# Reading a nanobody's interface with an S4 domain protein

The target is an RNA-binding S4 domain-containing protein from an Oscillospiraceae bacterium: MKTNTVTISTEFIRLDAFLKLTGEAPSGGQAKTWIQSGRITVNGEVCFQRGKKLRPGDNVGIGEEKTINVGSE

The starting binder is a nanobody of 121 residues: QVQLVESGGGLVQAGGSLRLSCAASGRTSNAYATGWFRQAPGKEREFVAVVSWRSGDTDYAHSVKGRFTISRDNAKNTVYLQMNSLKPEDTAVYYCAVLDSSRPPGEWAYWGQGTQVTVSS

Predicted starting complex, target first:
């Protein structure tokens, strides 16, 4: 079981910004590449929307390696 | 188990348009996204556009955004790439590929044989 929870203080966060916030993507260019290649899922479904709004309760999958849950502060 | 056939390539003048098709057949029940890629002679294959079969989410390479549109016709298991305002730099072999749930996320499972697009100045 390879899950983390990362909290946000706002109502939502963009998917590309979330990948950067968590430290998983070192740059916006890397986040874009991962999303465009189909490595990123939101709530178990592939997501190609870099600006997808993530809210507490959502989860983000990165390949088969990690799942990061979006939490609230 | 998924067969992909591209069509619609050809020779076109700069500024012109083409529509590529990617028809999927076989066992498509596990496939969930289609991407278009292209490869010019002497260059690495590059991403062009992607569409999710279920959600309809799309994205595009910066170099084609605003000129190309990817779409899917669910009834025909066919994905299209509408290419407008073509430039000589768009000259390449265009490939479609699918993501399949039997593979790890981000591994493109099946590829077509490609269709040539040549844009003359």
């Amino acid at each position: 079981m390879k899950t983390n929870t990362v909290t946000i203080s706002t109502e939502f966060i963009r998917l590309d910004a979330f990948l950067k916030l968590t430290g998983e993507a070192p740059s916006g260019g890397q986040a874009k590449t991962w999303i465009q290649s189909g490595r990123i899922t939101v709530n178990g479904e592939v997501c190609f929307q870099r600006g997808k709004k993530l809210r507490p309760g959502d989860n983000v999958g990165i390949g088969e390696e990690k799942t990061i849950n979006v939490g609230s502060e | 188990q998924v067969q992909l056939v591209e069509s619609g390539g050809g020779l076109v003048q700069a500024g012109g348009s083409l529509r590529l098709s990617c028809a999927a057949s076989g066992r498509t029940s596990n496939a969930y996204a289609t991407g278009w890629f292209r490869q010019a002679p002497g260059k690495e294959r590059e991403f062009v556009a992607v569409v999710s079969w279920r959600s309809g989410d799309t994205d595009y390479a910066h170099s084609v955004k605003g000129r190309f549109t990817i779409s899917r016709d669910n009834a025909k298991n066919t994905v299209y790439l509408q290419m407008n305002s073509l430039k000589p730099e768009d000259t390449a072999v265009y490939y479609c590929a699918v993501l399949d749930s039997s593979r790890p996320p981000g591994e493109w499972a099946y590829w077509g044989q490609g269709t040539q697009v040549t844009v003359s100045s």

The site runs from the target's helical Gln36 into loops bearing Gly38, Glu45, Val46, Phe48, Gln49, Arg50, Gly63 and Glu64. The binder meets it with its three variable loops, CDR1 to CDR3, and part of its framework. Numbering is sequential along each chain and follows no antibody scheme.

All structures and binding effects here are computed predictions, not experimental findings. Each mutant is made from, and compared with, the best design so far, called the baseline.

## Around the target's Phe48 and Glu45

The binder's Leu99, in CDR3, grazes the target's Gly38 and Phe48. Does changing Leu99 to Val weaken or strengthen the predicted grip?

Result: It weakens it, and the baseline stands. The mutant has no reliable pose. Leucine's length and shape may suit the space beside the aromatic ring better than the shorter valine does.

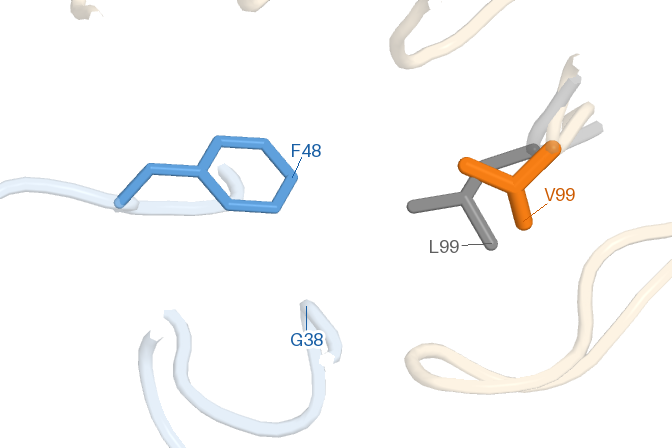
Leu99 to Val near the target's Gly38 and Phe48, with the old side chain gray, the new one orange and target residues blue. Here and below, any dashes link polar atoms that lie close in one sampled model; only those that persist from model to model count as bonds in the text.

In CDR2, the binder's Thr58 only brushes the target's Phe48. Is Thr58 to Asn an improvement over the baseline?

Result: Yes, a predicted improvement, and it becomes the baseline. Asn58 touches Phe48 just as lightly, while the binder's Arg54 loses its packing and salt bridge with the target's Glu45. The contacts do not explain the gain.

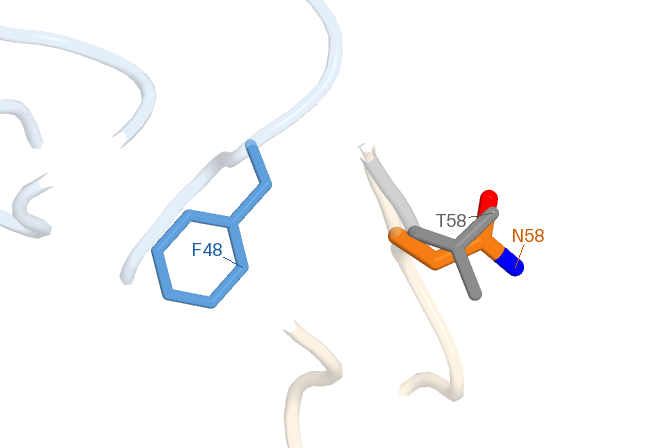
Thr58 to Asn beside the target's Phe48.

The binder's Tyr32, in CDR1, rests on the target's Val46. In CDR2, Val51 skims Phe48, Arg54 skims Glu45, and Asp57 lies against Phe48 and Gln49, hydrogen bonding to the latter. Do Tyr32 to Arg, Val51 to Ile, Arg54 to Val and Asp57 to Gly together make a better binder?

Result: Yes, the prediction is better, and all four are kept. Arg32 forms a salt bridge with Glu45, and Val54 packs against that same glutamate. Ile51 remains marginal, and Gly57 gives up the hydrogen bond. In CDR3, Pro105 gains the target's Thr41, and Trp108 hydrogen bonds to the backbone of the target's Ser37. The new charge pair plausibly helps, but no single substitution can take the credit.

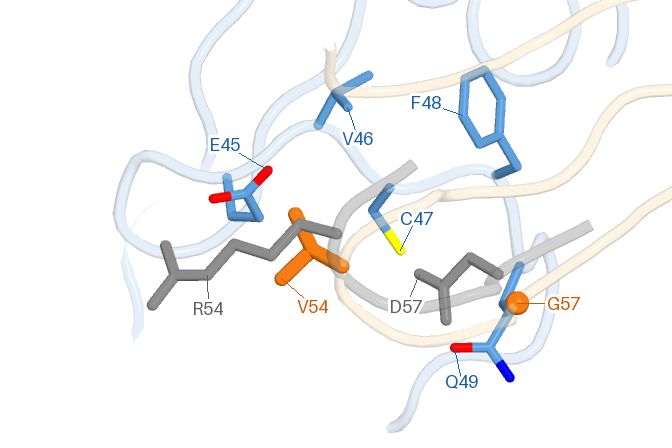
Asp57 to Gly and Arg54 to Val along the target's Glu45, Val46, Phe48 and Gln49.

The binder's Trp53, in CDR2, makes no lasting contact with the target. Will the target be bound less tightly after Trp53 to Leu?

Result: No, more tightly in the prediction, so Leu53 joins the baseline. It makes no lasting contact either. Any benefit is presumably indirect, perhaps through the shape of the loop.

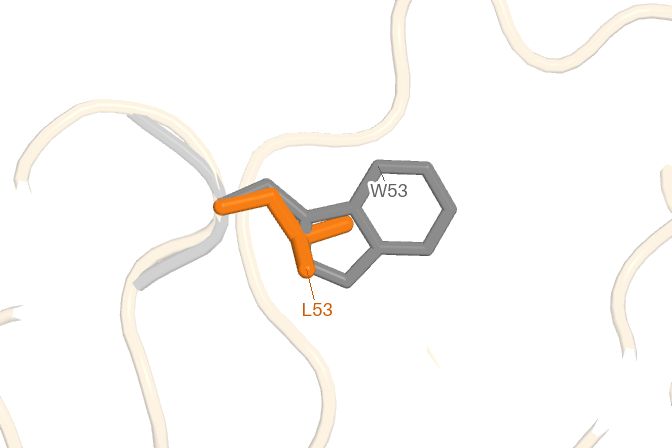
Trp53 to Leu, with no target residue near enough to draw.

The binder's Arg32 pairs with the target's Glu45, Ile51 brushes Phe48, Gly57 brushes Phe48 and Gln49, and Leu99 now sits against Phe48. Does combining Arg32 to Lys, Ile51 to Phe, Gly57 to Asp and Leu99 to Phe improve binding, or is it a liability?

Result: It is a large predicted liability, and the baseline stays. No dependable pose emerges. Two added rings might crowd the region around Phe48, though the four effects cannot be separated.

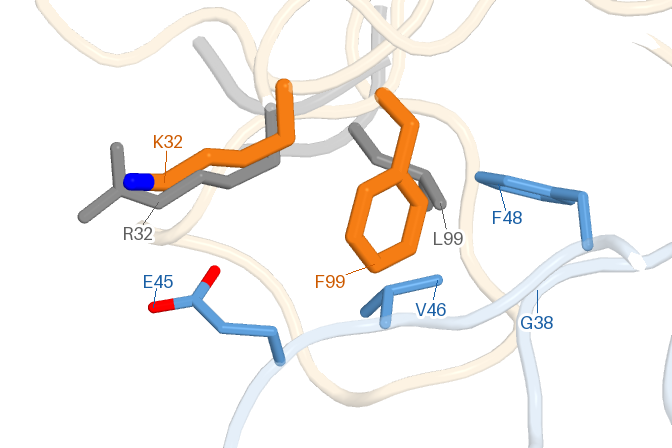
Leu99 to Phe and Arg32 to Lys near the target's Gly38, Glu45, Val46 and Phe48.

## The CDR3 loop and the patch at Gln36 and Arg50

The binder's Pro105, in CDR3, lies on the target's Arg39, Thr41 and Gly63. Does the Pro105 to Asn mutant gain or lose affinity?

Result: It loses a great deal of predicted affinity and is set aside. Its placement on the target is uncertain. A polar amide is probably a poor substitute for a compact hydrocarbon surface in this spot.

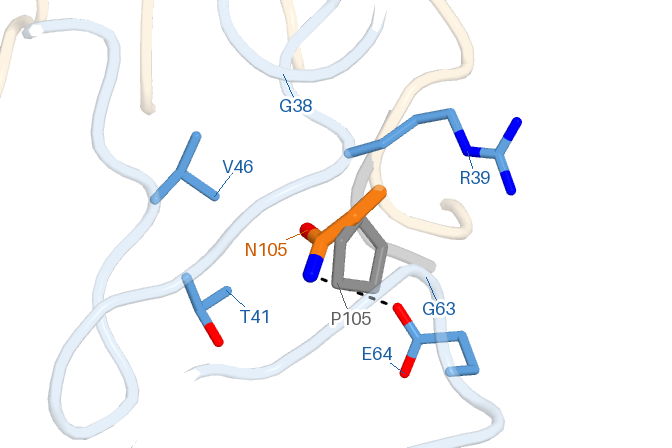
Pro105 to Asn near the target's Arg39, Thr41 and Gly63.

The binder's Asp59, in CDR2, packs against and hydrogen bonds to the target's Gln36, and forms a salt bridge with the target's Arg50. Would you expect Asp59 to Arg to weaken or strengthen the grip?

Result: It greatly weakens the predicted grip, so Asp59 stays. No convincing pose remains. The substitution removes the partner of Arg50 and likely adds repulsion, especially as the binder's Lys65 already places a positive charge nearby.

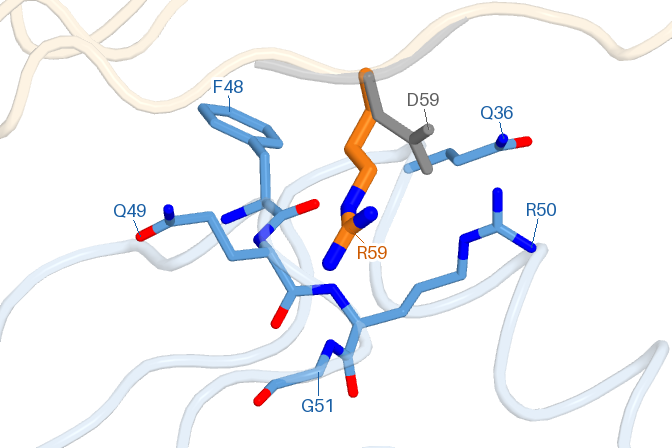
Asp59 to Arg, laid onto the baseline's pose, near the target's Gln36 and Arg50.

The binder's Gly106, in CDR3, shares a backbone-to-backbone hydrogen bond with the target's Gly38. Is Gly106 to Ala an improvement over the baseline?

Result: No, it is a long step backward in the prediction, and Gly106 stays. The binder cannot be placed with confidence. Where two backbones meet this closely, even a methyl group may not fit, or the loop may need angles that only glycine adopts easily.

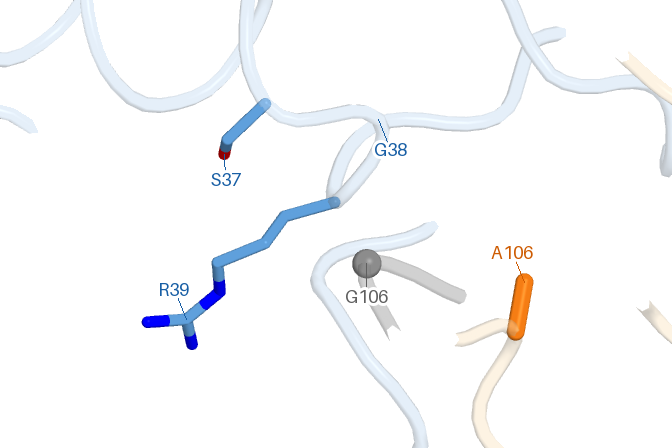
Gly106 to Ala, laid onto the baseline's pose, beside the target's Ser37, Gly38 and Arg39.

Return to the binder's Asp59, which links the target's Gln36 and Arg50. Does Asp59 to Gly make a better binder?

Result: No, a far worse one by prediction, and the baseline holds. Again there is no reliable pose. Glycine adds neither bulk nor positive charge, which suggests that the aspartate's own interactions matter and that repulsion is not the whole story of the arginine mutant.

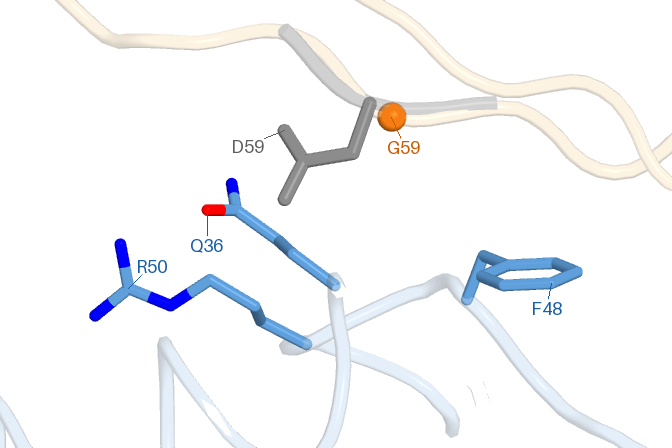
Asp59 to Gly near the target's Gln36, Phe48 and Arg50.

The binder's Arg32 pairs with the target's Glu45, Ile51 grazes Phe48, Ser52 in CDR2 presses on Phe48, and Asp59 holds Gln36 and Arg50. Will the target be bound less tightly after Arg32 to Leu, Ile51 to Leu, Ser52 to Asn and Asp59 to Trp?

Result: Yes, far less tightly as modelled, and none is kept. The pose is unresolved. Both salt bridges lose their binder partners. The earlier mutants suggest that removing Asp59 could be enough, so little can be said about the other three substitutions.

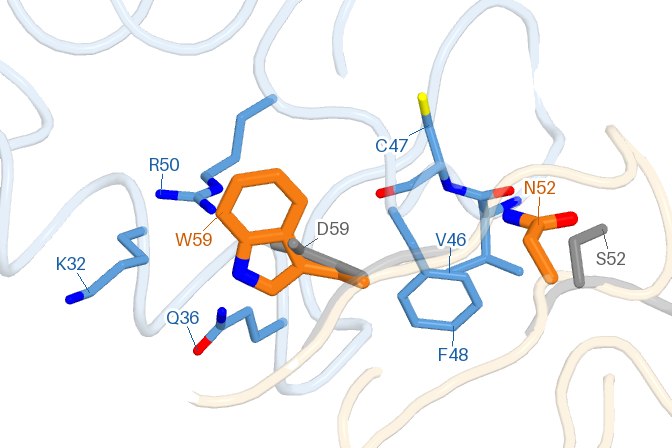
Asp59 to Trp and Ser52 to Asn, laid onto the baseline's pose, near the target's Gln36, Phe48 and Arg50.

## The Glu64 edge and the loops near Phe48

The binder's Pro104, in CDR3, rests against the target's Glu64. Does Pro104 to Lys improve binding, or is it a liability?

Result: It is a predicted liability, so Pro104 stays. Lys104 still leans on Glu64 but forms no salt bridge. Meanwhile the binder's Leu99 loses its packing on Phe48, and Pro105 loses Thr41. The rigid proline may help hold CDR3 in position.

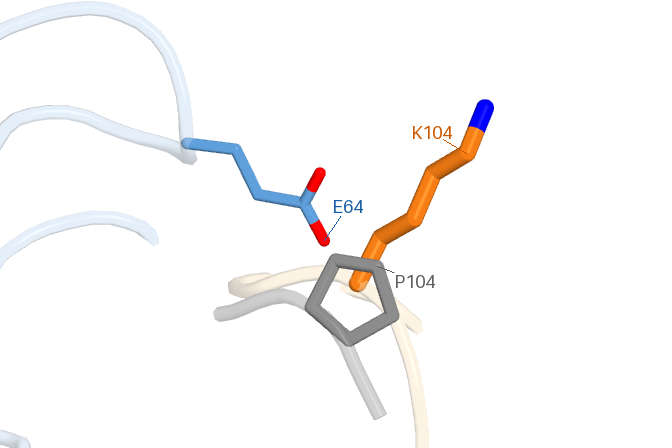
Pro104 to Lys beside the target's Glu64.

The binder's Asn30 and Thr34, in CDR1, have no steady hold on the target. Ile51 skims the target's Phe48, and Asn58 skims Phe48 and Gln49. Does a mutant with Asn30 to Gly, Thr34 to Asp, Ile51 to Val and Asn58 to Thr gain or lose affinity?

Result: It loses heavily in predicted affinity and is dropped. No trustworthy pose is found, and such faint contacts do not explain the loss. Reversing the favorable Asn58 substitution may contribute, as may a new charge at position 34, which usually faces a nanobody's core.

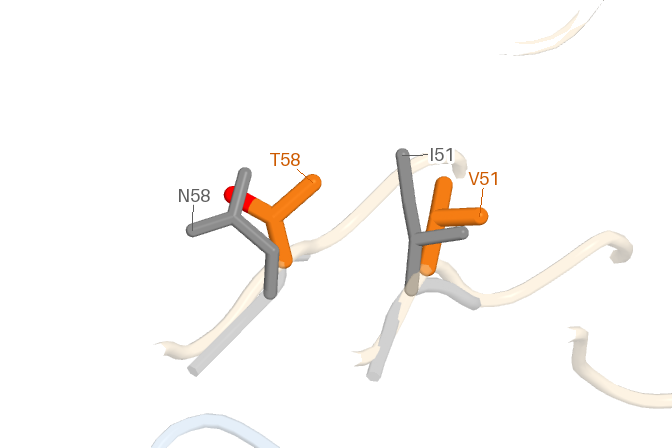
Asn58 to Thr and Ile51 to Val, with no target residue near enough to draw.

The binder's Val50, in CDR2, sits against the target's Phe48. Ile51 and Asn58 brush that ring, Asn58 also brushes Gln49, and Pro104 rests on Glu64. Do Val50 to Leu, Ile51 to Tyr, Asn58 to Ile and Pro104 to His weaken or strengthen the grip?

Result: They sharply weaken the predicted grip, and the baseline is unchanged. The complex has no clear pose. Extra bulk in CDR2 and the loss of the proline are both possible causes.

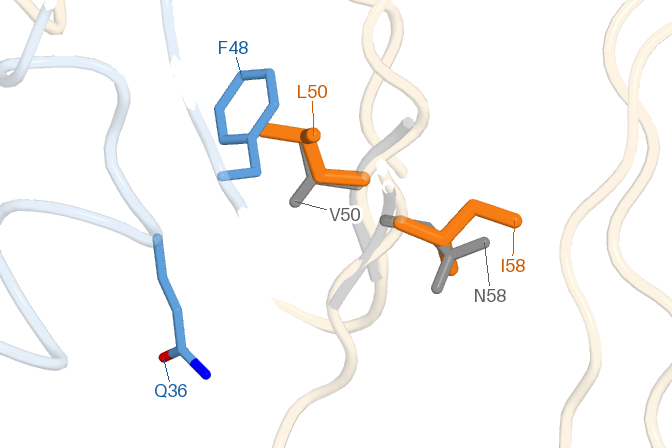
Val50 to Leu and Asn58 to Ile, laid onto the baseline's pose, near the target's Gln36 and Phe48.

Now take the binder's Val50 alone, packed against the target's Phe48. Is Val50 to Asp an improvement over the baseline?

Result: No, it is a major predicted setback, and Val50 stays. The mutant yields no credible pose. Burying a carboxylate against a phenyl ring would strip away its water without offering a compensating partner, which likely explains the loss.

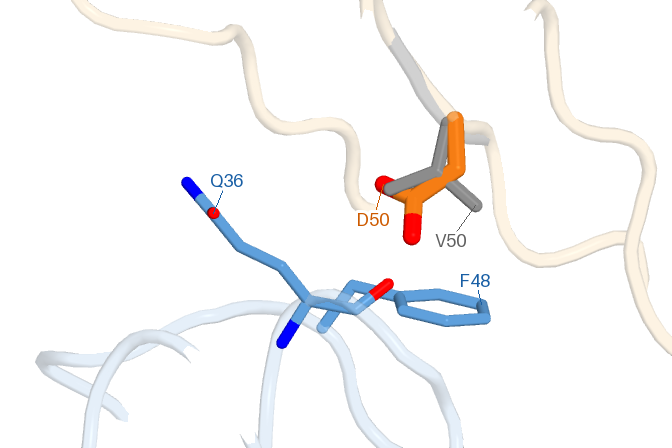
Val50 to Asp, laid onto the baseline's pose, near the target's Gln36 and Phe48.

## The surface at Arg39, Thr41 and Gly63

The binder's Pro105 covers the target's Arg39, Thr41 and Gly63. Does Pro105 to Ile make a better binder?

Result: Yes, it is predicted to, and this mutant becomes the baseline. Ile105 keeps those contacts, packs on Glu64 and makes a backbone hydrogen bond to it, while Pro104 lets go of Glu64. Unlike proline, isoleucine has a backbone NH to donate. Asparagine has one too, so the branched, nonpolar side chain probably matters as well.

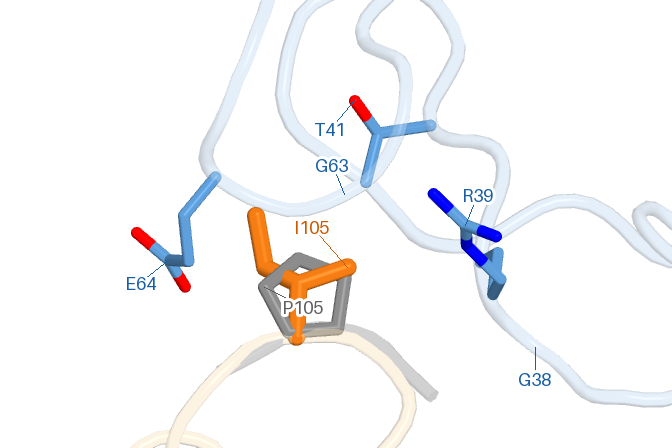
Pro105 to Ile among the target's Arg39, Thr41, Gly63 and Glu64.

The binder's Ile105 now touches the target's Arg39, Thr41, Gly63 and Glu64. Will the target be bound less tightly after Ile105 to Tyr?

Result: Yes, much less tightly in the prediction, so Ile105 stays. Tyr105 keeps Thr41 and reaches Val46, but loses Arg39, Gly63 and Glu64, including the hydrogen bond. The binder's Leu99 also loses its packing on Phe48. The ring seems too large for the place isoleucine fills.

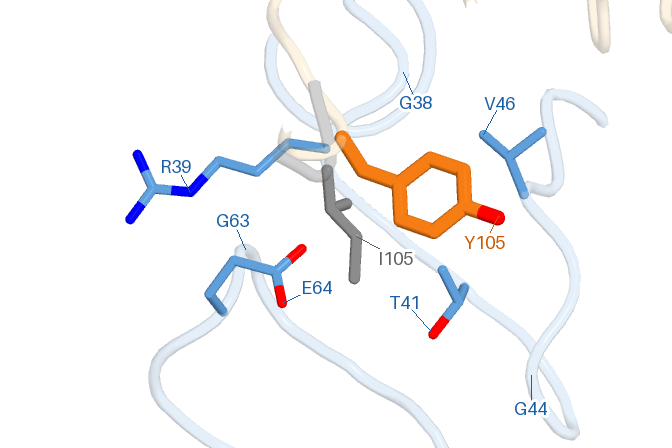
Ile105 to Tyr near the target's Arg39, Thr41, Val46, Gly63 and Glu64.

## What this target asks of a binder

The best design carries Arg32, Ile51, Leu53, Val54, Gly57, Asn58 and Ile105. It is predicted to bind far better than the starting nanobody, with a confidently modelled interface.

Its sequence is: QVQLVESGGGLVQAGGSLRLSCAASGRTSNARATGWFRQAPGKEREFVAVISLVSGGNDYAHSVKGRFTISRDNAKNTVYLQMNSLKPEDTAVYYCAVLDSSRPIGEWAYWGQGTQVTVSS

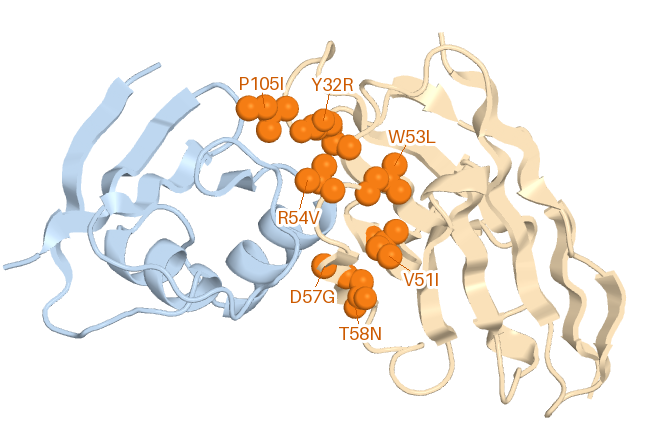
The final complex, with the target pale blue, the binder pale orange and side chains that differ from the start as orange spheres.

The predictions favor small or aliphatic, uncharged side chains around the target's Phe48, supplied by the binder's Ala33, Val50, Ser52 and Leu99. They favor Asp59 facing the target's Gln36 and Arg50, with framework Phe47 and the backbone of Tyr60 also holding Gln36. Arg32 and Val54 meet the target's Glu45, though their individual worth is untested.

In CDR3, the predictions favor proline at 104, a medium-sized nonpolar residue at 105 and glycine at 106 against the target's Gly38, with Trp108 beside them on the target's Ser37. Leu53 and Asn58 are favored too, despite little or no direct contact.

They disfavor removing the acid at binder position 59, adding one at 50, shortening Leu99, putting lysine at 104, placing asparagine or tyrosine at 105, and giving 106 even a methyl side chain.